# Designing a Minibinder Against a Putative Acetomicrobium Kinase

A phenylalanine on one of the target's helices lay at the middle of the binding site, with the side chains of a three-helix minibinder gathered around it. The target was a putative aspartokinase/uridylate kinase from Acetomicrobium, possibly a single domain of it. All structures, and all judgments of whether binding rose, fell or held, were computed rather than measured.

Target sequence: MSVEVVVKFGGSLERLPRFLEICRNLSESLRGHKCIVVPGGGKFADEVRLCDRQWKLAAFTSHWMAVLAMDQFGYVLAEKVPHSVTAYDKEDISQAWLSGKIPIFLPSNWLKEQRGIPESWETTSDSLACFIAAAFDASRLVLLKDNIPPHDVKDLTGTSWVDPMFFRFLSRYNGEVWLCDGRKKLSLNDTVSCGNRRCFRLQ

Starting binder: SEAERILREILRIIRRIKRRRRRRADGDDDDDEDEAIERDERELERLGREFAHEAKNDNFFEIFSRVFNQ

Predicted structure:
Amino acid sequence: MSVEVVVKFGGSLERLPRFLEICRNLSESLRGHKCIVVPGGGKFADEVRLCDRQWKLAAFTSHWMAVLAMDQFGYVLAEKVPHSVTAYDKEDISQAWLSGKIPIFLPSNWLKEQRGIPESWETTSDSLACFIAAAFDASRLVLLKDNIPPHDVKDLTGTSWVDPMFFRFLSRYNGEVWLCDGRKKLSLNDTVSCGNRRCFRLQ
Amino acid sequence: SEAERILREILRIIRRIKRRRRRRADGDDDDDEDEAIERDERELERLGREFAHEAKNDNFFEIFSRVFNQ
């Protein structure tokens, strides 16, 4: 298969007042592209963090619960992103494209069969999206995040997570990588933009 | 800032790893080249942890904007 773009839907976007508008915009932006949407963990991963703090879970356990949280948020996206469907593997992704649908990748089962992923909180959904983009040989990875404020947005602090392992995965991926404000409508042309602004190209 | 310095170093190391991998693709396997890539990958893990710590309270996109001049 030939994957044009992997779009990672940052979990913090679910908390925004315009979450449903963001989902509709994503559908409009991705229709007709050979895309894969990778969900973040959203509020489901927040609950995993609370459980980990309360019960002092092993890193392995917390990691896989957080991956399952990505699957849970993926179901929300499949319901709220028009013309999307859940996808568990390459066959599901191909079938979604043939049906004119946007595949929302539920990565837990597929990730269990992979090697080279540190199973800890240091490997979160940004790193996993990069790993998925590399494994599928995608031309582009787009990270949609909620932390590109104009200047005075109060949620500049604490709403985005810097993934310690991301750069190691980035070193292994040869496609374009773009960092985008998910609050604005994505445009996939020769350059990647959100609203009227070019997104940050990492590579 | 310290976060910007660390990010610039991270990017330098990533470019070096990719150059080495391109040379491997053009030539034969070289155990010394593989070991150098592995060493750089471990350094990226260490720097990634430092960056996460230094940038935890910063505007993530402002740091990237300054480093990438975008």
């Amino acid at each position: 298969m030939s994957v044009e773009v992997v779009v990672k839907f940052g979990g913090s976007l679910e908390r925004l007042p315009r979450f449903l508008e963001i989902c509709r915009n994503l559908s409009e932006s991705l229709r007709g592209h050979k895309c894969i949407v990778v969900p973040g963990g959203g509020k489901f991963a927040d609950e995993v963090r609370l459980c980990d703090r309360q019960w002092k879970l092993a890193a392995f356990t917390s990691h896989w619960m957080a991956v399952l949280a990505m699957d849970q948020f993926g179901y929300v996206l499949a319901e709220k992103v028009p013309h999307s469907v859940t996808a568990y593997d390459k066959e599901d992704i191909s079938q979604a494209w043939l049906s004119g649908k946007i595949p929302i990748f539920l990565p837990s089962n597929w990730l269990k069969e992979q090697r080279g992923i540190p199973e800890s909180w240091e490997t979160t959904s940004d790193s996993l999206a990069c790993f998925i983009a590399a494994a599928f040989d995608a031309s582009r990875l787009v990270l949609l995040k909620d932390n590109i404020p104009p200047h005075d947005v109060k949620d500049l602090t604490g709403t985005s997570w810097v993934d310690p392992m991301f750069f190691r995965f980035l070193s292994r991926y040869n496609g374009e990588v773009w960092l985008c404000d998910g609050r604005k409508k994505l445009s996939l042309n020769d350059t990647v933009s959100c609203g009227n602004r070019r997104c940050f190209r990492l590579q | 800032s310290e976060a910007e310095r660390i990010l610039r170093e991270i990017l330098r190391i990533i470019r070096r790893i990719k150059r080495r991998r391109r040379r491997r693709a053009d030539g034969d396997d070289d155990d010394d080249e593989d070991e150098a890539i592995e060493r750089d990958e471990r350094e990226l893990e260490r720097l990634g942890r430092e960056f996460a710590h230094e940038a935890k309270n910063d505007n993530f996109f402002e740091i990237f904007s300054r480093v990438f001049n975008q």

Below, residues numbered up to 70 belong to the binder and those above 100 to the target. The central phenylalanine, F167, met L7, I10 and I14 of binder helix 1 and F51 of helix 2. Helix 2 also formed salt bridges with E122, R168 and R172, while helix 3 laid aromatic rings on the strand residues L179, F200 and L202. Each variant was built on the current lead, initially the starting binder.

## Variant 1

The R21->A + N57->L + F61->Y variant was predicted to bind less tightly than the current lead. In helix 1, A21 gave up arginine's hydrogen bond to the S171 backbone, though it also removed a like charge near R172. F61 had packed against K145, N147, I148, L179 and F200, but Y61 kept only L179 as the binder shifted. Loop position 57 remained peripheral.

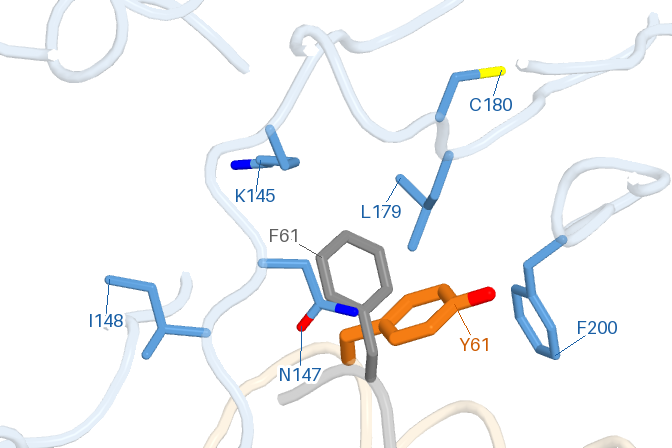
F61->Y near N147, L179 and F200, with the old side chain gray, the new one orange and target residues blue. Only one of the repeated predictions is pictured each time, with dashes for its possible hydrogen bonds; the text follows the consensus of the predictions, so the two can differ.

## Variant 2

After E45->W + N57->S + F61->Y, the modelled binder held the target more loosely than the current lead did. In helix 2, W45 reached P118 and E122 but forfeited the salt bridge to R168, and S57 made no lasting contact. Y61 again packed less extensively than phenylalanine, suggesting that its hydroxyl fitted this partly nonpolar patch poorly.

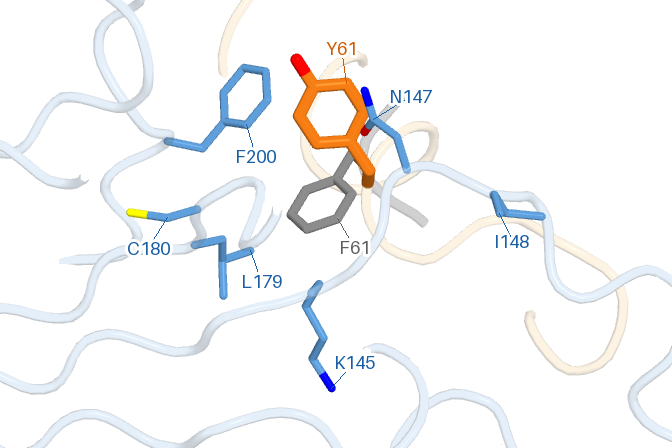
F61->Y beside target K145, N147, L179 and F200.

## Variant 3

With E38->A + E45->V + S65->Y, the predicted result was an improvement in binding. V45 still packed on M165 and R168, so a salt bridge there appeared dispensable. In helix 3, the larger Y65 covered R197 as well as F200, while N59 gained a hydrogen bond to N147 and E62 a salt bridge to R197. Position 38 had no steady contact before or after. No mutation could be credited alone, and all three entered the new lead.

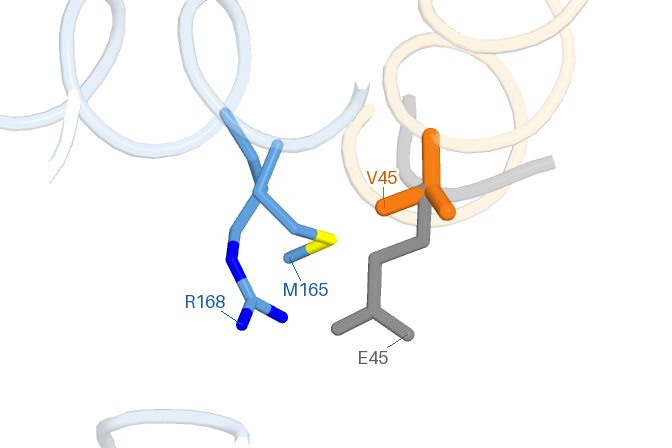
E45->V beside target M165 and R168.

## Variant 4

The G48->I + R49->K + F51->Y variant bound far less tightly than the current lead in the prediction. I48 packed against P164 and F167, which glycine had only grazed, and Y51 added V162. However, K49 lost arginine's hold on E122 and P164, and neighbors V45 and A52 lost packing. A branched side chain at 48 may have wedged helix 2 away from the target.

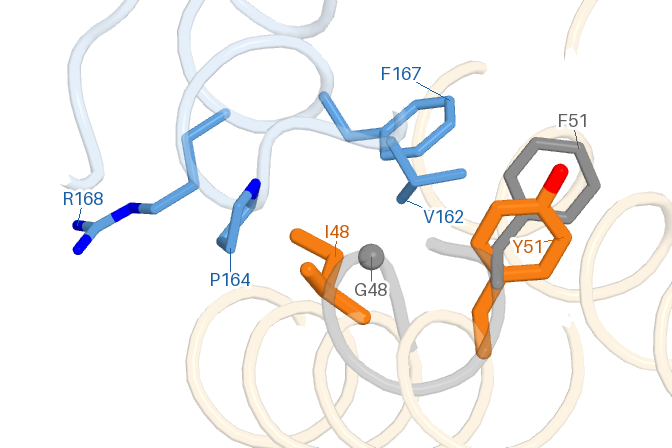
G48->I + F51->Y near target V162, P164 and F167.

## Variant 5

After I10->L + E41->R + F60->Q, the binder was expected to hold on much more loosely. No reliable pose emerged, so only the old contacts offered clues. E41 had paired with R172, which an arginine would tend to repel. Glutamine removed a ring that had rested on K145, W161 and L179, and leucine reshaped a side chain touching F167.

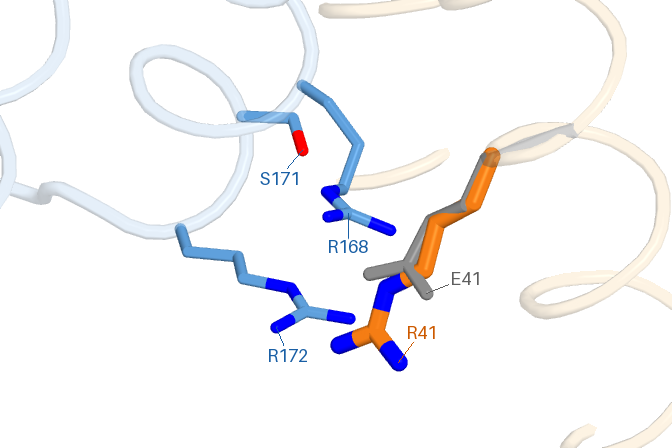
E41->R near target R168 and R172, with the variant laid onto the earlier design's pose.

## Variant 6

Introducing I17->V + A52->I + F68->A left predicted binding about the same. V17 preserved the contact with S171, and I52 extended from P164 to V162 and D163. At the end of helix 3, A68 no longer reached L202. Gains and losses may have cancelled, or each may have been small. The lead was kept.

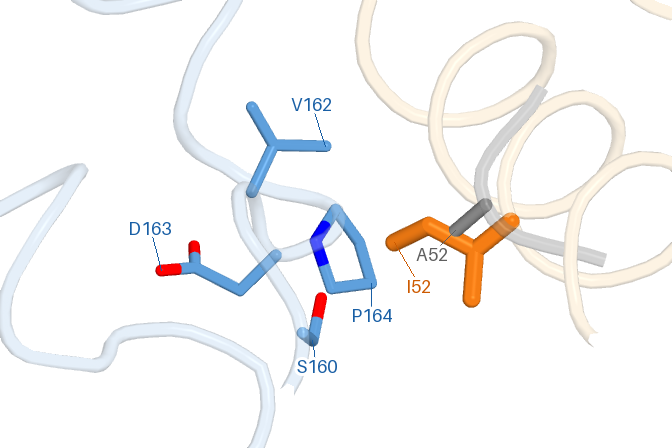
A52->I beside target V162, D163 and P164.

## Variant 7

The complex with the K18->Y + G48->N + F64->V variant was computed to be far weaker, and its pose was uncertain. K18 had donated hydrogen bonds to Q203 and the backbone of L170 and Y173, an arrangement tyrosine could hardly reproduce. Valine offered less surface than F64 had presented to L179 and L202, and asparagine may have crowded position 48.

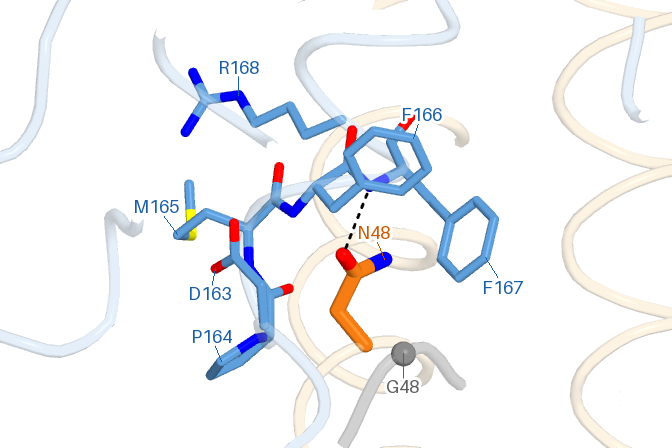
G48->N near target P164 and F167.

## Variant 8

After A52->I + N59->D + F61->E, the binder's modelled grip was much looser. I52 packed as in variant 6, making it an unlikely cause. D59 lost the hydrogen bond to N147, and E61 retained only N147 from a patch that included L179, C180, D181 and F200. A carboxylate was probably ill suited to nonpolar surface next to acidic D181.

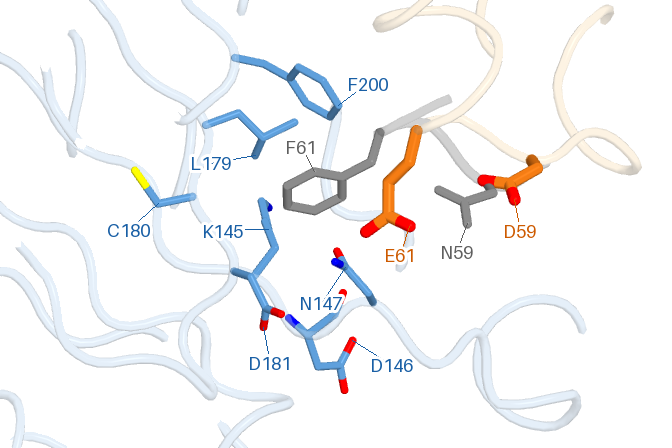
F61->E + N59->D near target N147, L179, D181 and F200.

## Variant 9

With R21->H + K56->I + D58->G, the calculation indicated a loss of binding. Like alanine earlier, H21 lost the contacts with S171 and R172, hinting that arginine's reach was useful despite its charge. Positions 56 and 58 scarcely met the target, although glycine could have loosened the binder's loop.

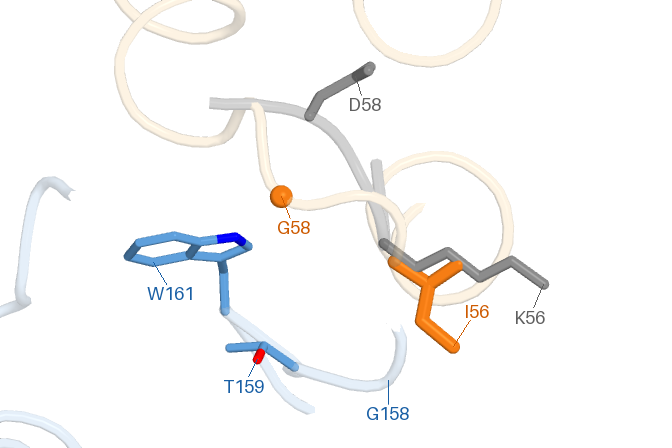
K56->I + D58->G near target T159 and W161.

## Variant 10

The G48->F + E62->Q + Y65->N variant was predicted to bind far less tightly, and could not be placed with confidence. Q62 lacked the charge that had paired with R197, and N65 lacked the ring that had covered R197 and F200. Every enlargement of G48 had now accompanied a large loss, consistent with tight space, though none was tested alone.

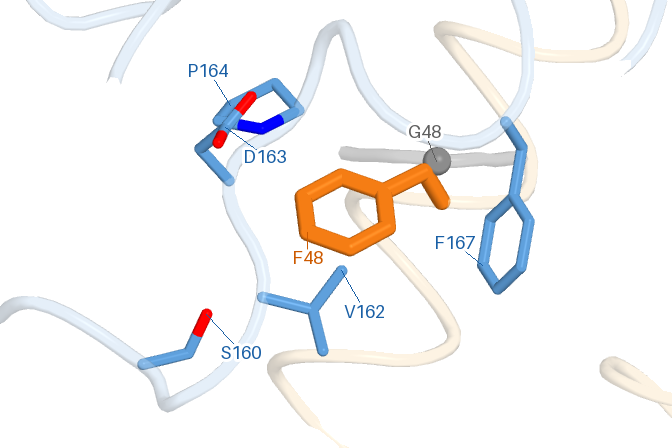
G48->F near target P164 and F167.

## Variant 11

After R49->K + F51->W + F61->N, the modelled binder held on far more loosely. K49 kept the E122 salt bridge this time, and W51 still met F167. The binder shifted, however: N61 lay against P149, and F60 left K145 and L179. Loss of the ring at 61 was a plausible cause, although the bulkier W51 could have contributed.

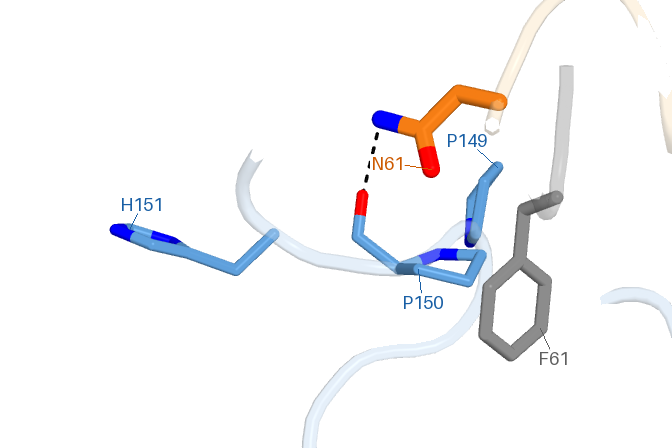
F61->N near target P149, P150 and H151, with the old binder laid onto the new pose.

## Variant 12

Adopting K56->A + D58->E + F68->A produced essentially no change in computed binding, and the lead stood. Positions 56 and 58 only brushed the target. A68 again gave up packing on L202, while F64 picked up F200. Together with variant 6, this suggested that the ring at 68 contributed little.

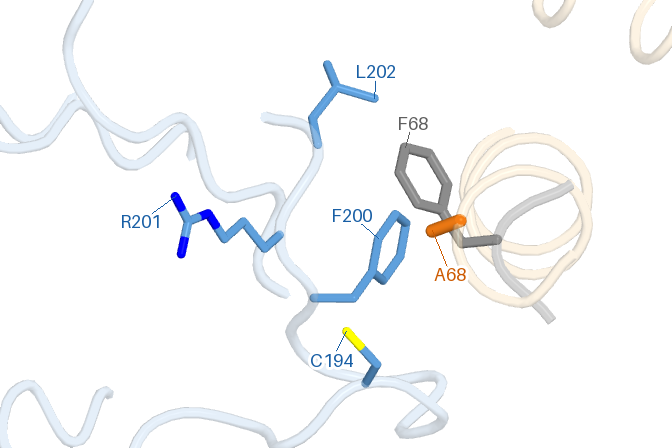
F68->A near target F200, R201 and L202.

## Variant 13

The R49->Q + K56->A + N69->G variant formed a weaker predicted complex than the current lead. Q49 still touched P164 but replaced the E122 salt bridge with a neutral hydrogen bond, probably a poorer match. A56 and G69 made no substantial contacts. The more distant N59–N147 and E62–R197 links also disappeared, for no evident reason.

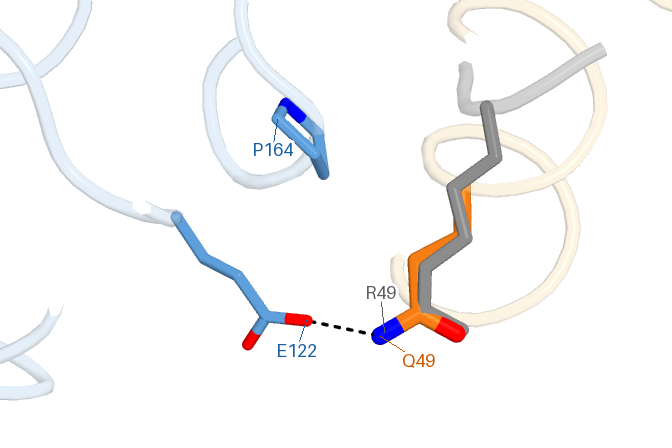
R49->Q beside target E122 and P164.

## Variant 14

After L44->F + D58->I + N59->H, the binder was expected to hold the target much more loosely. F44 pressed on F167, R168 and S171, which leucine had only skimmed, but I17, V45 and A52 all lost packing, as though the ring propped the surfaces apart. H59 traded the N147 hydrogen bond for contact with P149, while I58 grazed W161.

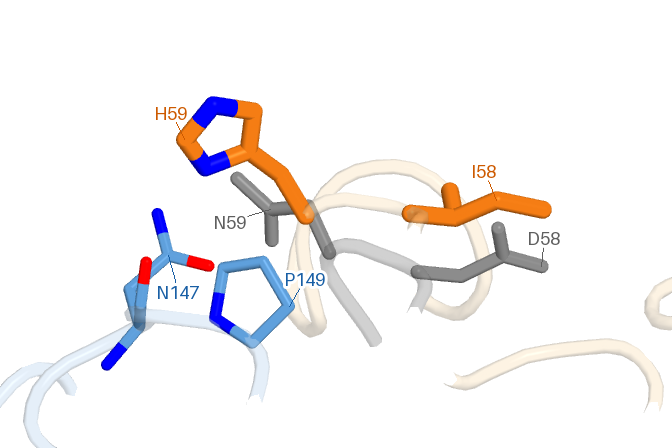
N59->H + D58->I near target N147 and P149.

## Variant 15

With L11->F + I17->V + A52->I, predicted binding improved. In helix 1, L11 had hardly reached L202, whereas F11 packed against the nonpolar cluster of F167, L170 and L202. V17 kept S171, and I52 covered D163 and P164. L44 and F64 also closed on F167, although F60 left K145 and L179. Variant 6 had shared V17 and I52 without benefit, which pointed toward F11, but it had also lacked F68. All three mutations were carried into the new lead.

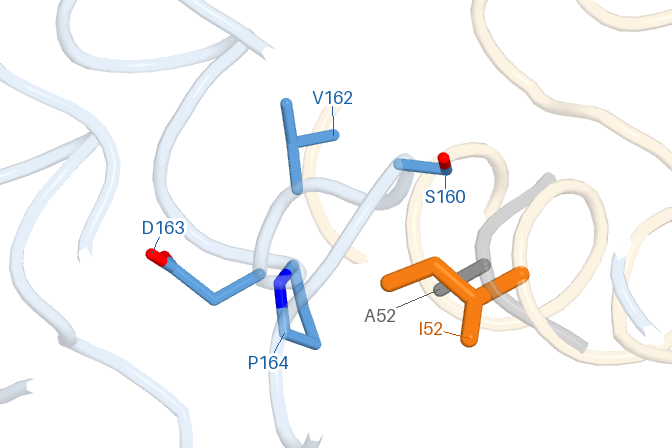
A52->I near target V162, D163 and P164.

## Variant 16

The I14->V + F61->E + F64->L variant bound far less tightly than the current lead in the model. Both V14 and L64 lost F167, along with L170 and L179 respectively, and E61 abandoned the strands for P149. Smaller side chains and a new charge had apparently undermined the hydrophobic center.

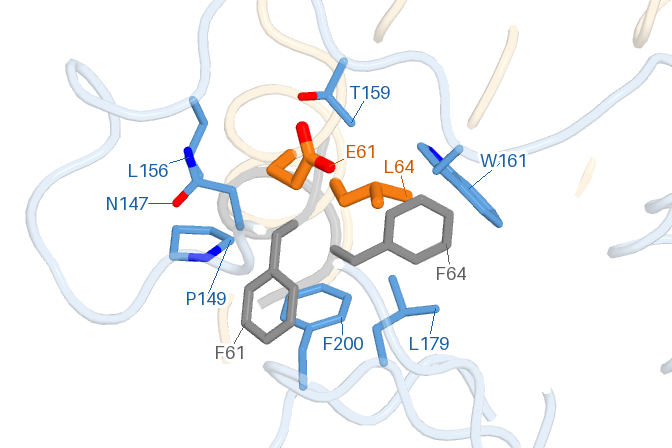
F61->E + F64->L near target N147, P149, L179 and F200.

## Variant 17

After F64->L + F68->S + N69->Q, the predicted hold was looser. F64 had bridged F167, L179, F200 and L202, but leucine only grazed L179 and L202. S68 lost its packing on F200 and L202, and Q69 made no steady contact. Since removing F68 had been tolerated in the earlier lead, position 64 was the likelier source.

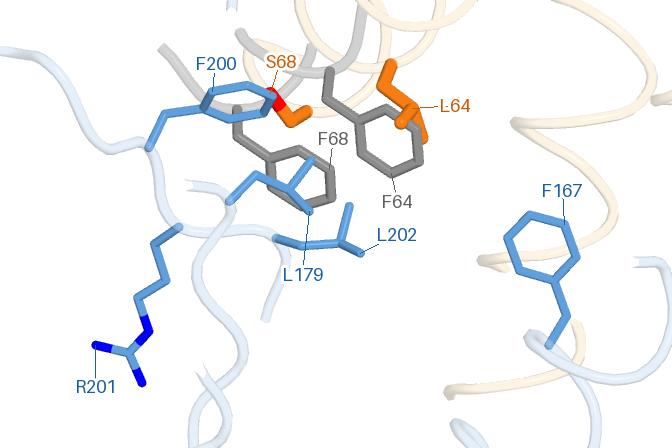
F64->L + F68->S near target F167, L179, F200 and L202.

## Variant 18

With F60->P + F61->E + F64->L, the computed result was a large loss of binding. P60 still touched W161, though proline may have disturbed the start of helix 3. E61 hydrogen-bonded to N147 but lost L179 and F200, and L64 no longer reached F167 or L202. The new polar contact seemed a poor exchange for aromatic packing.

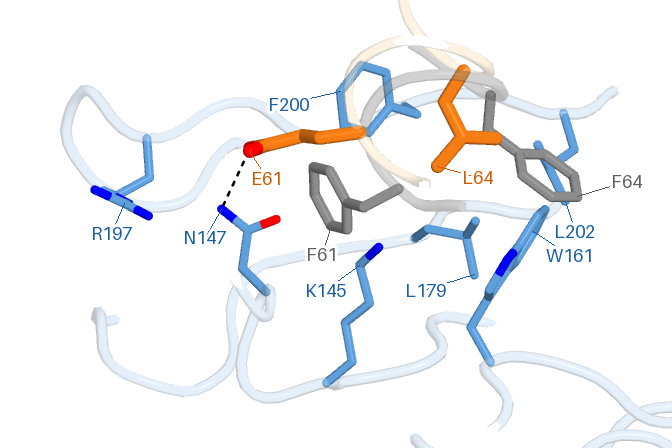
F61->E + F64->L near target N147, W161, L179 and F200.

## The final design

Variant 15 was the best design overall, with a confidently modelled interface and tighter predicted binding than the start. It carried L11->F + I17->V + E38->A + E45->V + A52->I + S65->Y.

Final binder: SEAERILREIFRIIRRVKRRRRRRADGDDDDDEDEAIARDERELVRLGREFIHEAKNDNFFEIFYRVFNQ

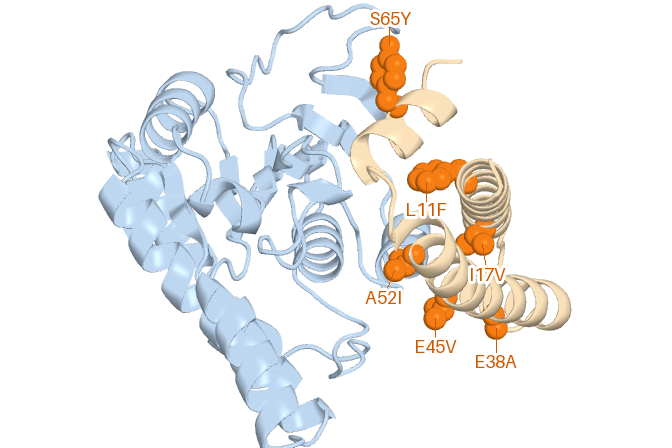
The whole final complex, with the target pale blue, the binder pale orange and side chains that differ from the start shown as orange spheres.

## What the target favored

Because mutations came in groups, each positional preference remained an inference. The predictions favored broad nonpolar coverage of target F167, L170, L179, F200 and L202, supplied by phenylalanines at binder positions 11, 61 and 64, with I14 and F51 alongside and Y65 over R197 and F200. Aliphatic residues suited positions 45 and 52, while 17 and 68 tolerated smaller ones.

Around this center, the favored designs kept complementary polar partners: K18 for the backbone of L170 and Y173, E41 for R168 and R172, R49 for E122, N59 for N147 and E62 for R197. They also retained arginine at 21. The predictions argued against enlarging G48, placing a ring at 44, shrinking F64, or putting a polar or charged group at 61, even the hydroxyl of tyrosine.